# Mutating a nanobody against an archaeal DUF504 protein

The target was a DUF504 domain-containing protein from Archaea.

Target sequence: MKNNEVEHVKSILKTDRTIDEIIKQIKWDPRLDERNFTVVYVDAMSPKGESEIRVSAIDKCSFKFMYVGDLMIPCRLVKEIKFKGKTVFRRKVS

Starting nanobody, numbered sequentially rather than by an antibody scheme: EVQLVESGGGLVQAGGSLRLFCAASGFTVSDYFMAWLRQAPGKRREWVALIMTDGDTDYADSVKDRFTISRDNAKNTVSLQMNSLKPEDTAIYFCARIQIFRISLWGQGTQVTVSS

Backbone model:
Amino acid sequence: MKNNEVEHVKSILKTDRTIDEIIKQIKWDPRLDERNFTVVYVDAMSPKGESEIRVSAIDKCSFKFMYVGDLMIPCRLVKEIKFKGKTVFRRKVS
Amino acid sequence: EVQLVESGGGLVQAGGSLRLFCAASGFTVSDYFMAWLRQAPGKRREWVALIMTDGDTDYADSVKDRFTISRDNAKNTVSLQMNSLKPEDTAIYFCARIQIFRISLWGQGTQVTVSS
Repeated sequence: MKNNEVEHVKSILKTDRTIDEIIKQIKWDPRLDERNFTVVYVDAMSPKGESEIRVSAIDKCSFKFMYVGDLMIPCRLVKEIKFKGKTVFRRKVS
Repeated sequence: EVQLVESGGGLVQAGGSLRLFCAASGFTVSDYFMAWLRQAPGKRREWVALIMTDGDTDYADSVKDRFTISRDNAKNTVSLQMNSLKPEDTAIYFCARIQIFRISLWGQGTQVTVSS
């Protein structure tokens, strides 16, 4: 994957917004294909302490939660969003 | 034995109201996030309303301002007040208990049918 494609996505994505608004943009913006994006979130049950899901697997997103089948994942646990495996959004830790 | 039992479903005309109840046994509802989900024929199950342990709530956009989830700790129940009902609200409604951000227990469901 070329760095130009990642930088193009970064220029389109409005990352100064809440997590739910960023995810909604990925799902609705015709310049973006949700199948190419994943969300990394804190998951204490995972051996690495985190899990990764495709944005296309998110059924619904509110300000507080991402709803994925039987899961209701808090938006505040999101660490980063990736495009084709490369980070295009990272939550500021401090 | 832990279980959830829903009640209060039925047939109602559009614009009407219903109140659903969820009775829990074998555990205390205020110790868990509790939710209502619904499934219409041929559709995926969707989250409708959530009540958290601190009493805060979250709703699907399609039901916000029309539905209210509440908890009665003395009776160990969760309820869903449904106002301004529309035909698209027709579904089987399920009460659910959540542990570690996943549904850990389902009720049997109660049918709500909204006629035009």

Every structure and outcome here came from computer prediction, with nothing measured in a lab.

## CDR2, CDR3 and the target's Met72 strand

The takeaway for round 1, Thr57His/Phe101Met, was that predicted binding improved, and this design became the incumbent. In CDR2, His57 kept threonine's backbone hydrogen bond to the target's Lys64. In CDR3, Phe101 had lain against the target's Met72 and Pro74. Met101 gave up the Met72 packing but kept Pro74 and the backbone hydrogen bond to Met72. A flexible side chain may fit better here, though either mutation could have supplied the gain.

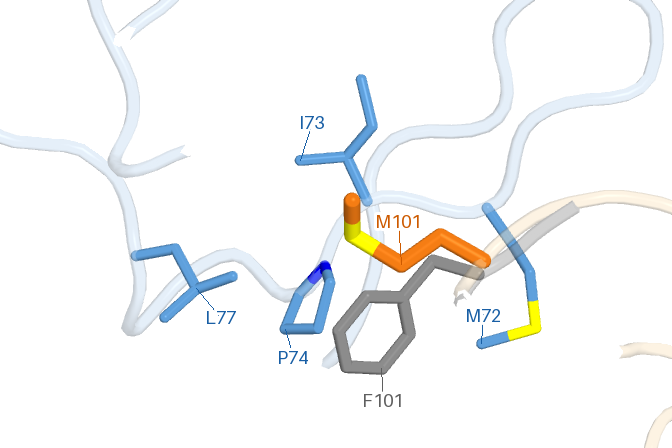
Phe101Met beside the target's Met72, Ile73 and Pro74, with the old side chain gray, the new one orange and target residues blue. Each close-up shows one of several predicted models, with close polar atoms joined by dashes; the discussion ignores those that don't recur across predictions.

It seemed that Leu50Trp/Asp58Phe, in round 2, left predicted affinity far lower. In CDR2, Leu50 had touched the target's Phe65 and Met72, while Asp58 hydrogen-bonded to Ser62 and Tyr67 and rested against Phe65. The variant could not be placed reliably, so its contacts were unknown. Phenylalanine cannot make aspartate's hydrogen bonds, and tryptophan may have been too bulky.

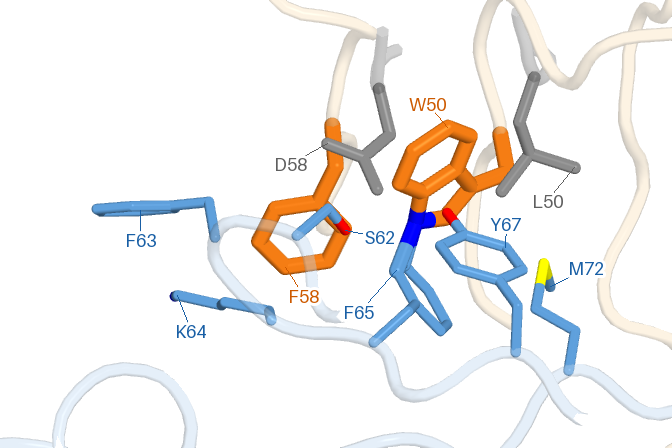
Leu50Trp and Asp58Phe near the target's Ser62, Phe65, Tyr67 and Met72.

In round 3, modelled binding by the Phe33Ser/Arg102Phe variant trailed that of the incumbent badly, with no trustworthy complex to inspect. Phe33, in CDR1, had covered the target's Met72, and Arg102, in CDR3, had lain along Asp70 and Leu71. Serine offers little to a greasy methionine, and phenylalanine removed a positive charge near an acid. Either loss could have mattered.

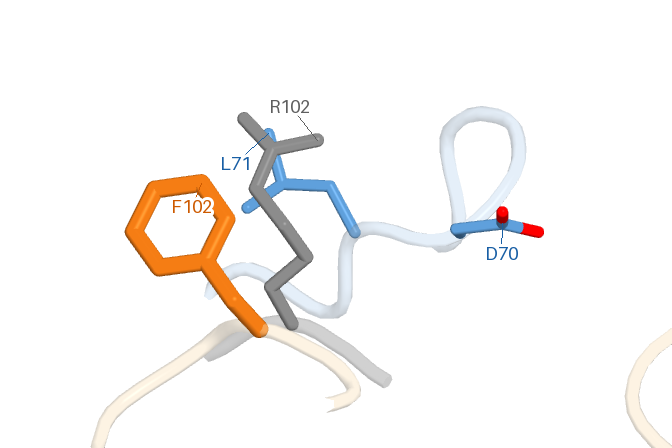
Arg102Phe next to the target's Asp70 and Leu71.

## The target's Asp70 and Lys64 loops

The call for round 4, Leu50Met/Ile103Arg, was that computed binding went sharply down. Ile103, in CDR3, had rested against the target's Asp70 and shared a backbone hydrogen bond with it. Arginine might look a natural partner for that acid, but no dependable binding mode emerged. Losing isoleucine's branched shape may have hurt, as may putting a floppier chain against the target's Phe65 and Met72.

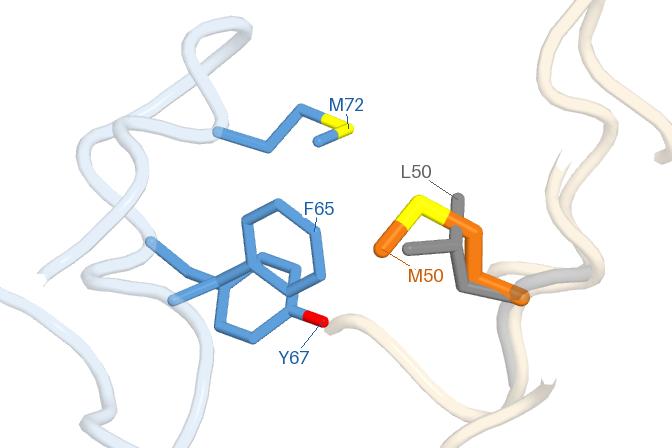
Leu50Met, overlaid on the earlier design's pose, with the target's Phe65, Tyr67 and Met72.

Where Asp56Gly/Ile103Leu was made, in round 5, predicted affinity fell steeply and the docking became uncertain. Glycine removed the CDR2 carboxylate that had formed a salt bridge with the target's Lys64. Leucine looks a mild replacement beside the target's Asp70, but it branches farther from the backbone than isoleucine and favors an extended chain less, which could have loosened the backbone pairing.

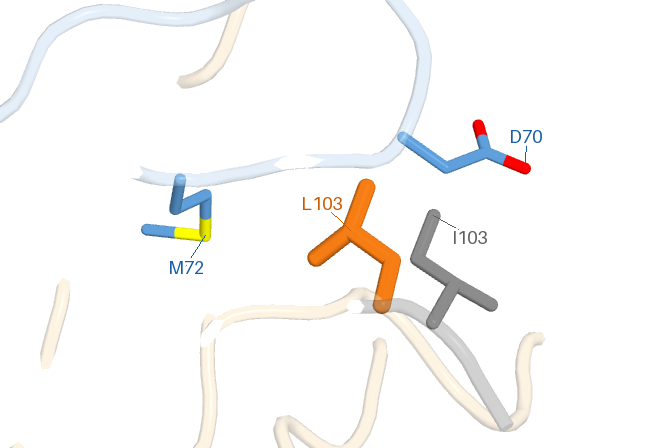
Ile103Leu with the target's Asp70 and Met72.

For His57Glu/Met101Glu in round 6, the takeaway was that predicted binding deteriorated greatly. Both original residues had made backbone hydrogen bonds, to the target's Lys64 and Met72 respectively, and the model was too uncertain to say whether these survived. Glutamate at 101 would bring a charge to the target's nonpolar Pro74, a plausible cost, though Glu57 may have contributed.

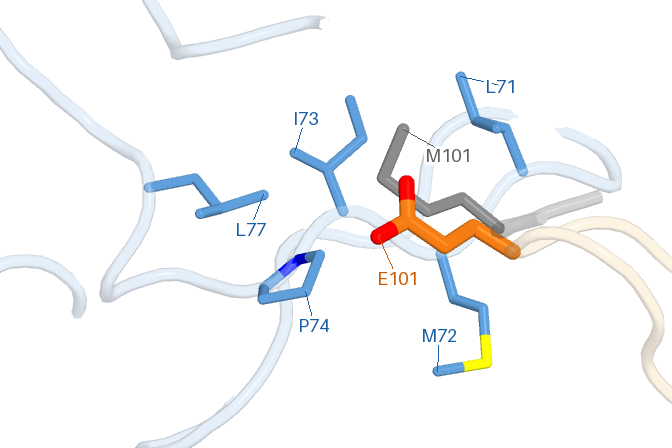
Met101Glu alongside the target's strand from Leu71 to Pro74.

Round 7's His57Met/Asp58Asn appeared to leave modelled affinity much lower, without a credible pose. His57 had bonded to the target's Lys64 through its backbone, which methionine could in principle also do. Asparagine keeps aspartate's shape but loses the charge and turns an acceptor into a donor. That might have upset the bonds to the target's Ser62 and Tyr67.

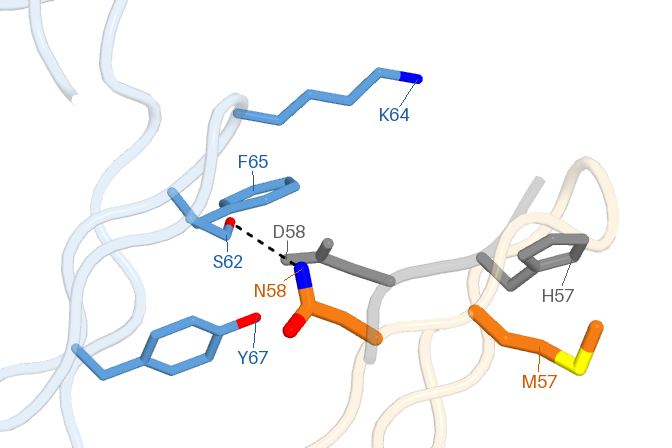
His57Met and Asp58Asn facing the target's Ser62, Lys64, Phe65 and Tyr67.

Predicted binding by the Asp56Leu/Asp58Tyr variant of round 8 fell far short of the incumbent's, and its placement was unresolved. Both CDR2 acids went at once. Leucine cannot form a salt bridge with the target's Lys64, and tyrosine's hydroxyl probably reaches too far to reproduce the short links to Ser62 and Tyr67.

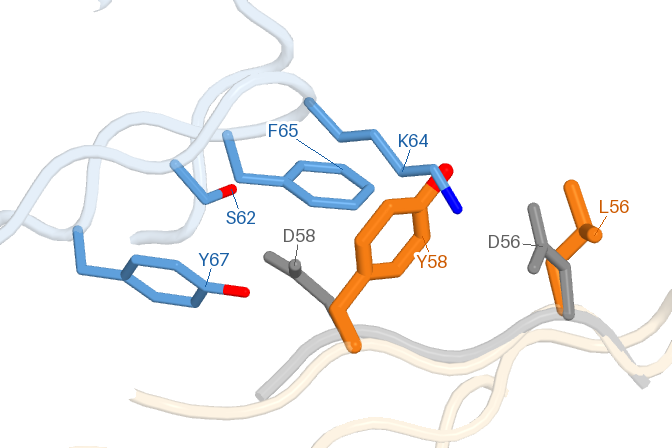
Asp56Leu and Asp58Tyr, superimposed on the earlier design's pose, near the target's Ser62, Lys64, Phe65 and Tyr67.

In round 9, the call for Asp56Ser/Ile103His was a large drop in expected binding, with no reliable interface. Serine is polar but lacks the charge that had paired with the target's Lys64. Histidine put a flat, polar ring where isoleucine had sat against the target's Asp70. The same positions had changed together in round 5, so their effects remained entangled.

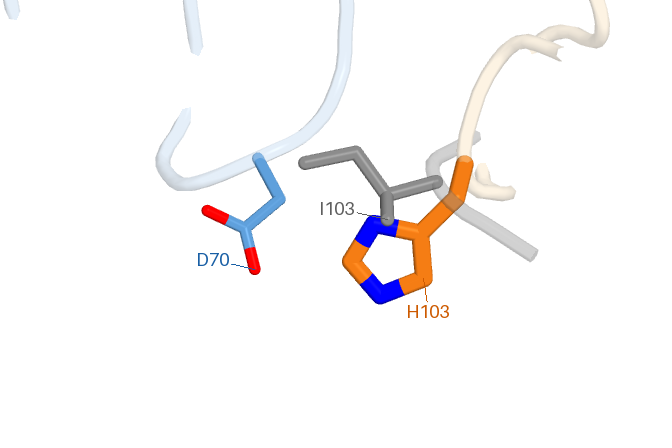
Ile103His beside the target's Asp70.

## The nonpolar surface from Phe65 to Pro74 on the target

With Met52Leu/Met101Leu, in round 10, computed affinity dropped a long way. Met52, in CDR2, had leaned on the target's Phe65, and Met101 on Pro74. Leucine keeps their hydrophobic character, yet the model found no convincing arrangement. The earlier contacts did not explain so large an effect.

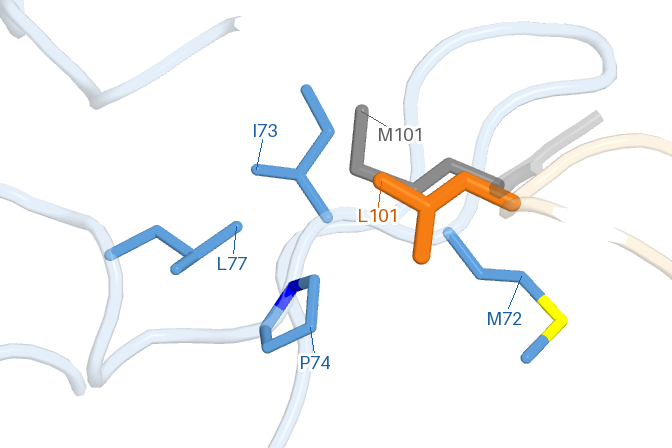
Met101Leu near the target's Met72, Ile73, Pro74 and Leu77.

The takeaway for round 11, Met52Val/Met101Ile, was that predicted binding held about steady, and the incumbent stayed. The shorter Val52 only grazed the target's Phe65. Ile101 kept the backbone bond to Met72 but shifted its packing from Pro74 to Leu71 and Met72. A loss and a gain may have cancelled. Neither methionine was indispensable, and branching alone could not explain the leucine result.

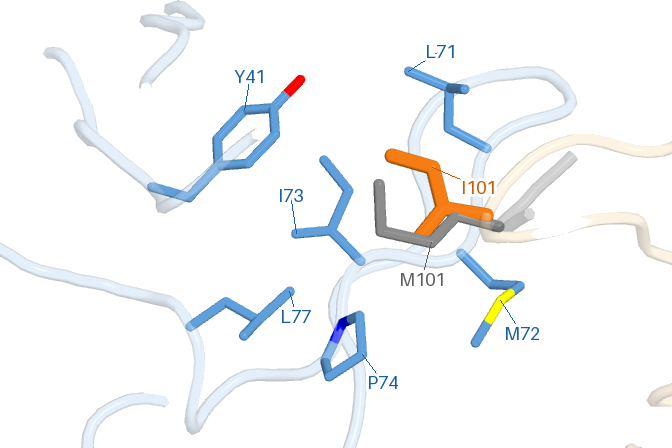
Met101Ile among the target's Tyr41, Leu71, Met72 and Pro74.

Phe33Thr/Ile103Phe, in round 12, seemed to leave predicted affinity far below the incumbent's, with the binder's position in doubt. Like serine, threonine is probably too small to replace the ring over the target's Met72. Phenylalanine at 103 stayed nonpolar but brought a wider, differently shaped group to the target's Asp70.

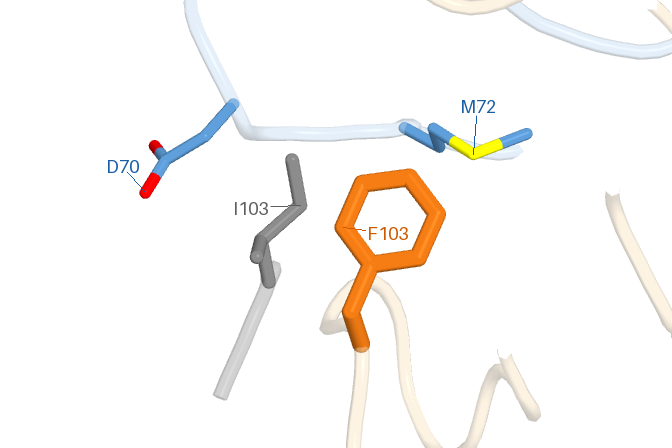
Ile103Phe by the target's Asp70 and Met72.

## The target's Ser62 and Tyr67, and the CDR3 tip

In round 13, modelled binding by Asp58Ser/Ile100Pro lagged far behind the incumbent, and no firm pose was found. Serine may be too short to bridge the target's Ser62 and Tyr67 as aspartate had. Ile100, in CDR3, had touched the target's Met45. Proline restricts the backbone and could have bent the loop just before Met101's hydrogen bond.

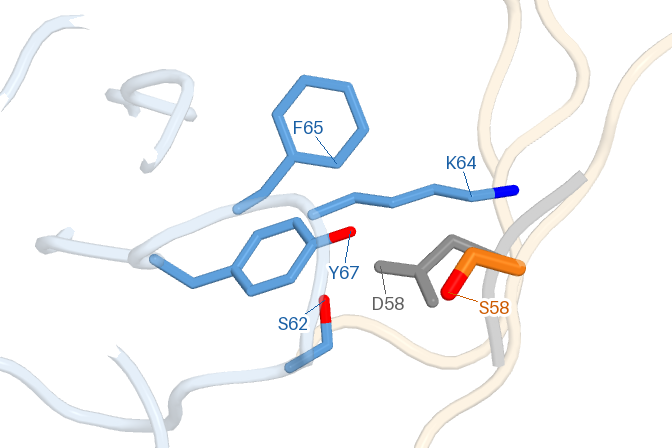
Asp58Ser, laid over the earlier design's pose, with the target's Ser62, Lys64, Phe65 and Tyr67.

The call for Met52Glu/Asp58Leu, round 14, was that predicted binding went far down, leaving no interpretable contacts. The pair put a charge where methionine had met the target's Phe65, and a hydrocarbon where aspartate had bonded to Ser62 and Tyr67. Both look like chemical mismatches.

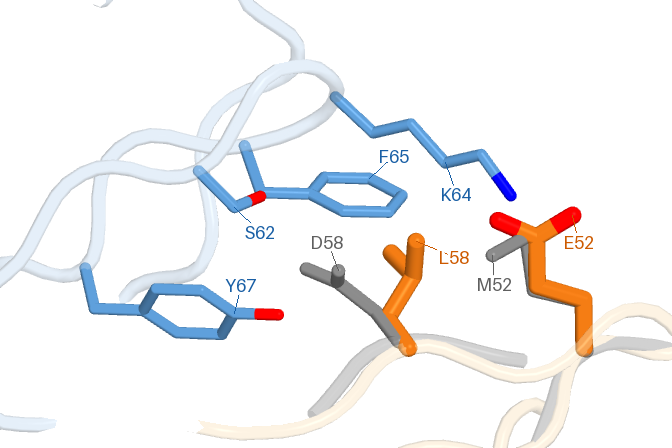
Met52Glu and Asp58Leu, placed on the earlier design's pose, near the target's Ser62, Lys64, Phe65 and Tyr67.

Where His57Asp/Arg102Phe was introduced, in round 15, expected affinity plunged and the complex was poorly defined. Asp57 made a run of acids with the binder's Asp56 and Asp58, perhaps straining the backbone that met the target's Lys64. Phe102 again displaced the arginine beside the target's Asp70 and Leu71. Its recurrence from round 3 made it a suspect, though it was never tested alone.

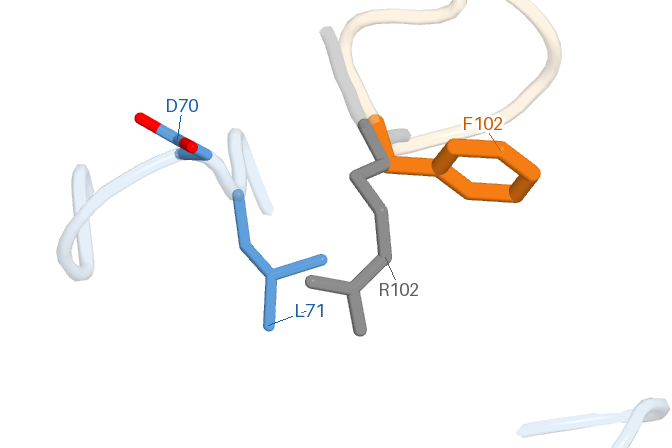
Arg102Phe at the target's Asp70 and Leu71.

## Around the target's Phe65, Tyr67 and Met72

The takeaway for round 16, Phe33Tyr/Leu50Val, was that predicted binding improved, making this the new incumbent. Tyr33 kept the ring against the target's Met72 and also reached Phe65. Val50 held on to Met72 while trading Phe65 for Tyr67, and the binder's Met101 gained contact with Ile73. The smaller valine may have made room for the longer tyrosine, so the credit belonged to the pair.

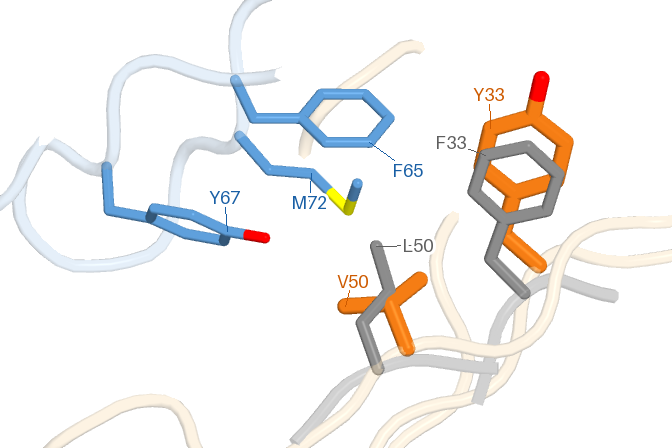
Phe33Tyr and Leu50Val with the target's Phe65, Tyr67 and Met72.

It seemed that Ile98Val/Ile100Gly, in round 17, left computed affinity higher, and this design took over as incumbent. In CDR3, Val98 still touched the target's Met72, while Gly100 lost isoleucine's contact with Met45 and found no steady partner. The binder's Met101 now reached the target's Tyr41, and the salt bridge from framework Arg45 to the target's Asp70 disappeared. Trimming the loop's side chains may have let it settle more comfortably, outweighing those losses.

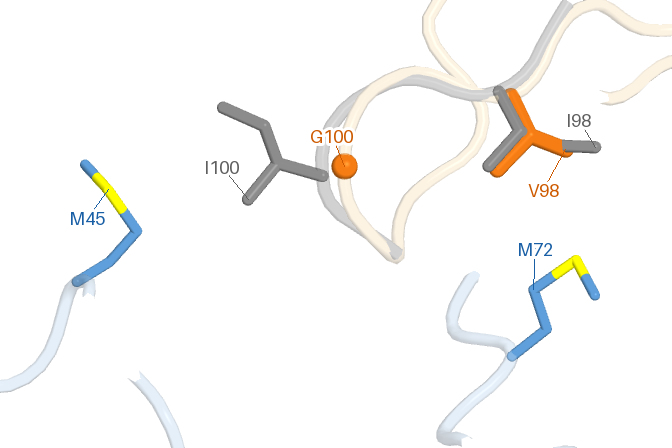
Ile98Val and Ile100Gly near the target's Met45 and Met72.

In round 18, predicted binding by the Val50Ile/His57Tyr variant trailed that of the incumbent, which was kept. Ile50 added the target's Phe65 to valine's contacts with Tyr67 and Met72, and Tyr57 preserved the backbone bond to Lys64. However, the binder's Val98 lost touch with Met72. The extra bulk at 50 may have crowded the patch, although an effect of Tyr57 could not be excluded.

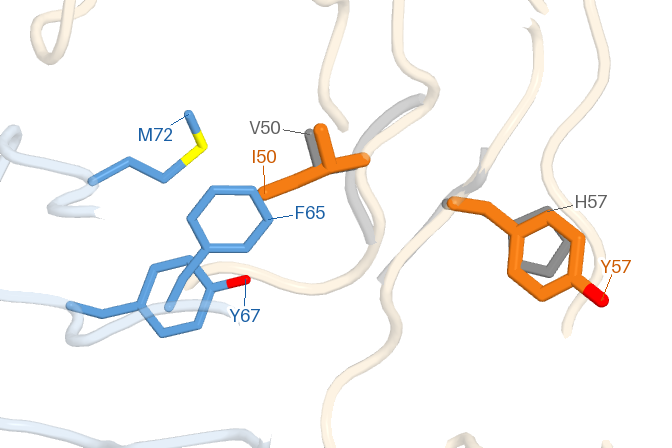
Val50Ile and His57Tyr with the target's Phe65, Tyr67 and Met72.

## What this target wants from a binder

The best design came from round 17 and carried Phe33Tyr/Leu50Val/Thr57His/Ile98Val/Ile100Gly/Phe101Met. It was predicted to bind far better than the starting nanobody, with moderate confidence in the modelled interface.

Final sequence: EVQLVESGGGLVQAGGSLRLFCAASGFTVSDYYMAWLRQAPGKRREWVAVIMTDGDHDYADSVKDRFTISRDNAKNTVSLQMNSLKPEDTAIYFCARVQGMRISLWGQGTQVTVSS

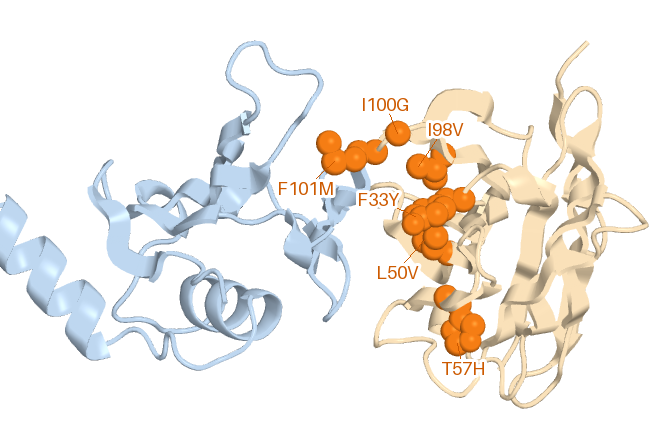
The final complex, with the target pale blue, the binder pale orange and side chains that differ from the start as orange spheres.

The predictions favored a closely fitted nonpolar surface over the target's Phe65, Tyr67 and Met72. That meant an aromatic ring at binder position 33, compact valines at 50 and 98, a hydrophobic residue at 52, and the untested framework Trp47. Along the target's Asp70 to Pro74 stretch, they favored backbone pairing through Met101 and Ile103, with Arg102 between them and a small, flexible Gly100 just before.

At the polar edge, they favored keeping Asp56 for the target's Lys64 and Asp58 for Ser62 and Tyr67, along with His57's backbone bond. Framework Glu46, also untested, paired with the target's Lys60.

Because mutations always came in pairs, the warnings are inferences. Every variant that replaced Asp56, Asp58, Arg102 or Ile103 was predicted to bind far worse. The predictions also argued against small polar residues at 33, extra bulk at 50, proline at 100, and acids at 52, 57 or 101.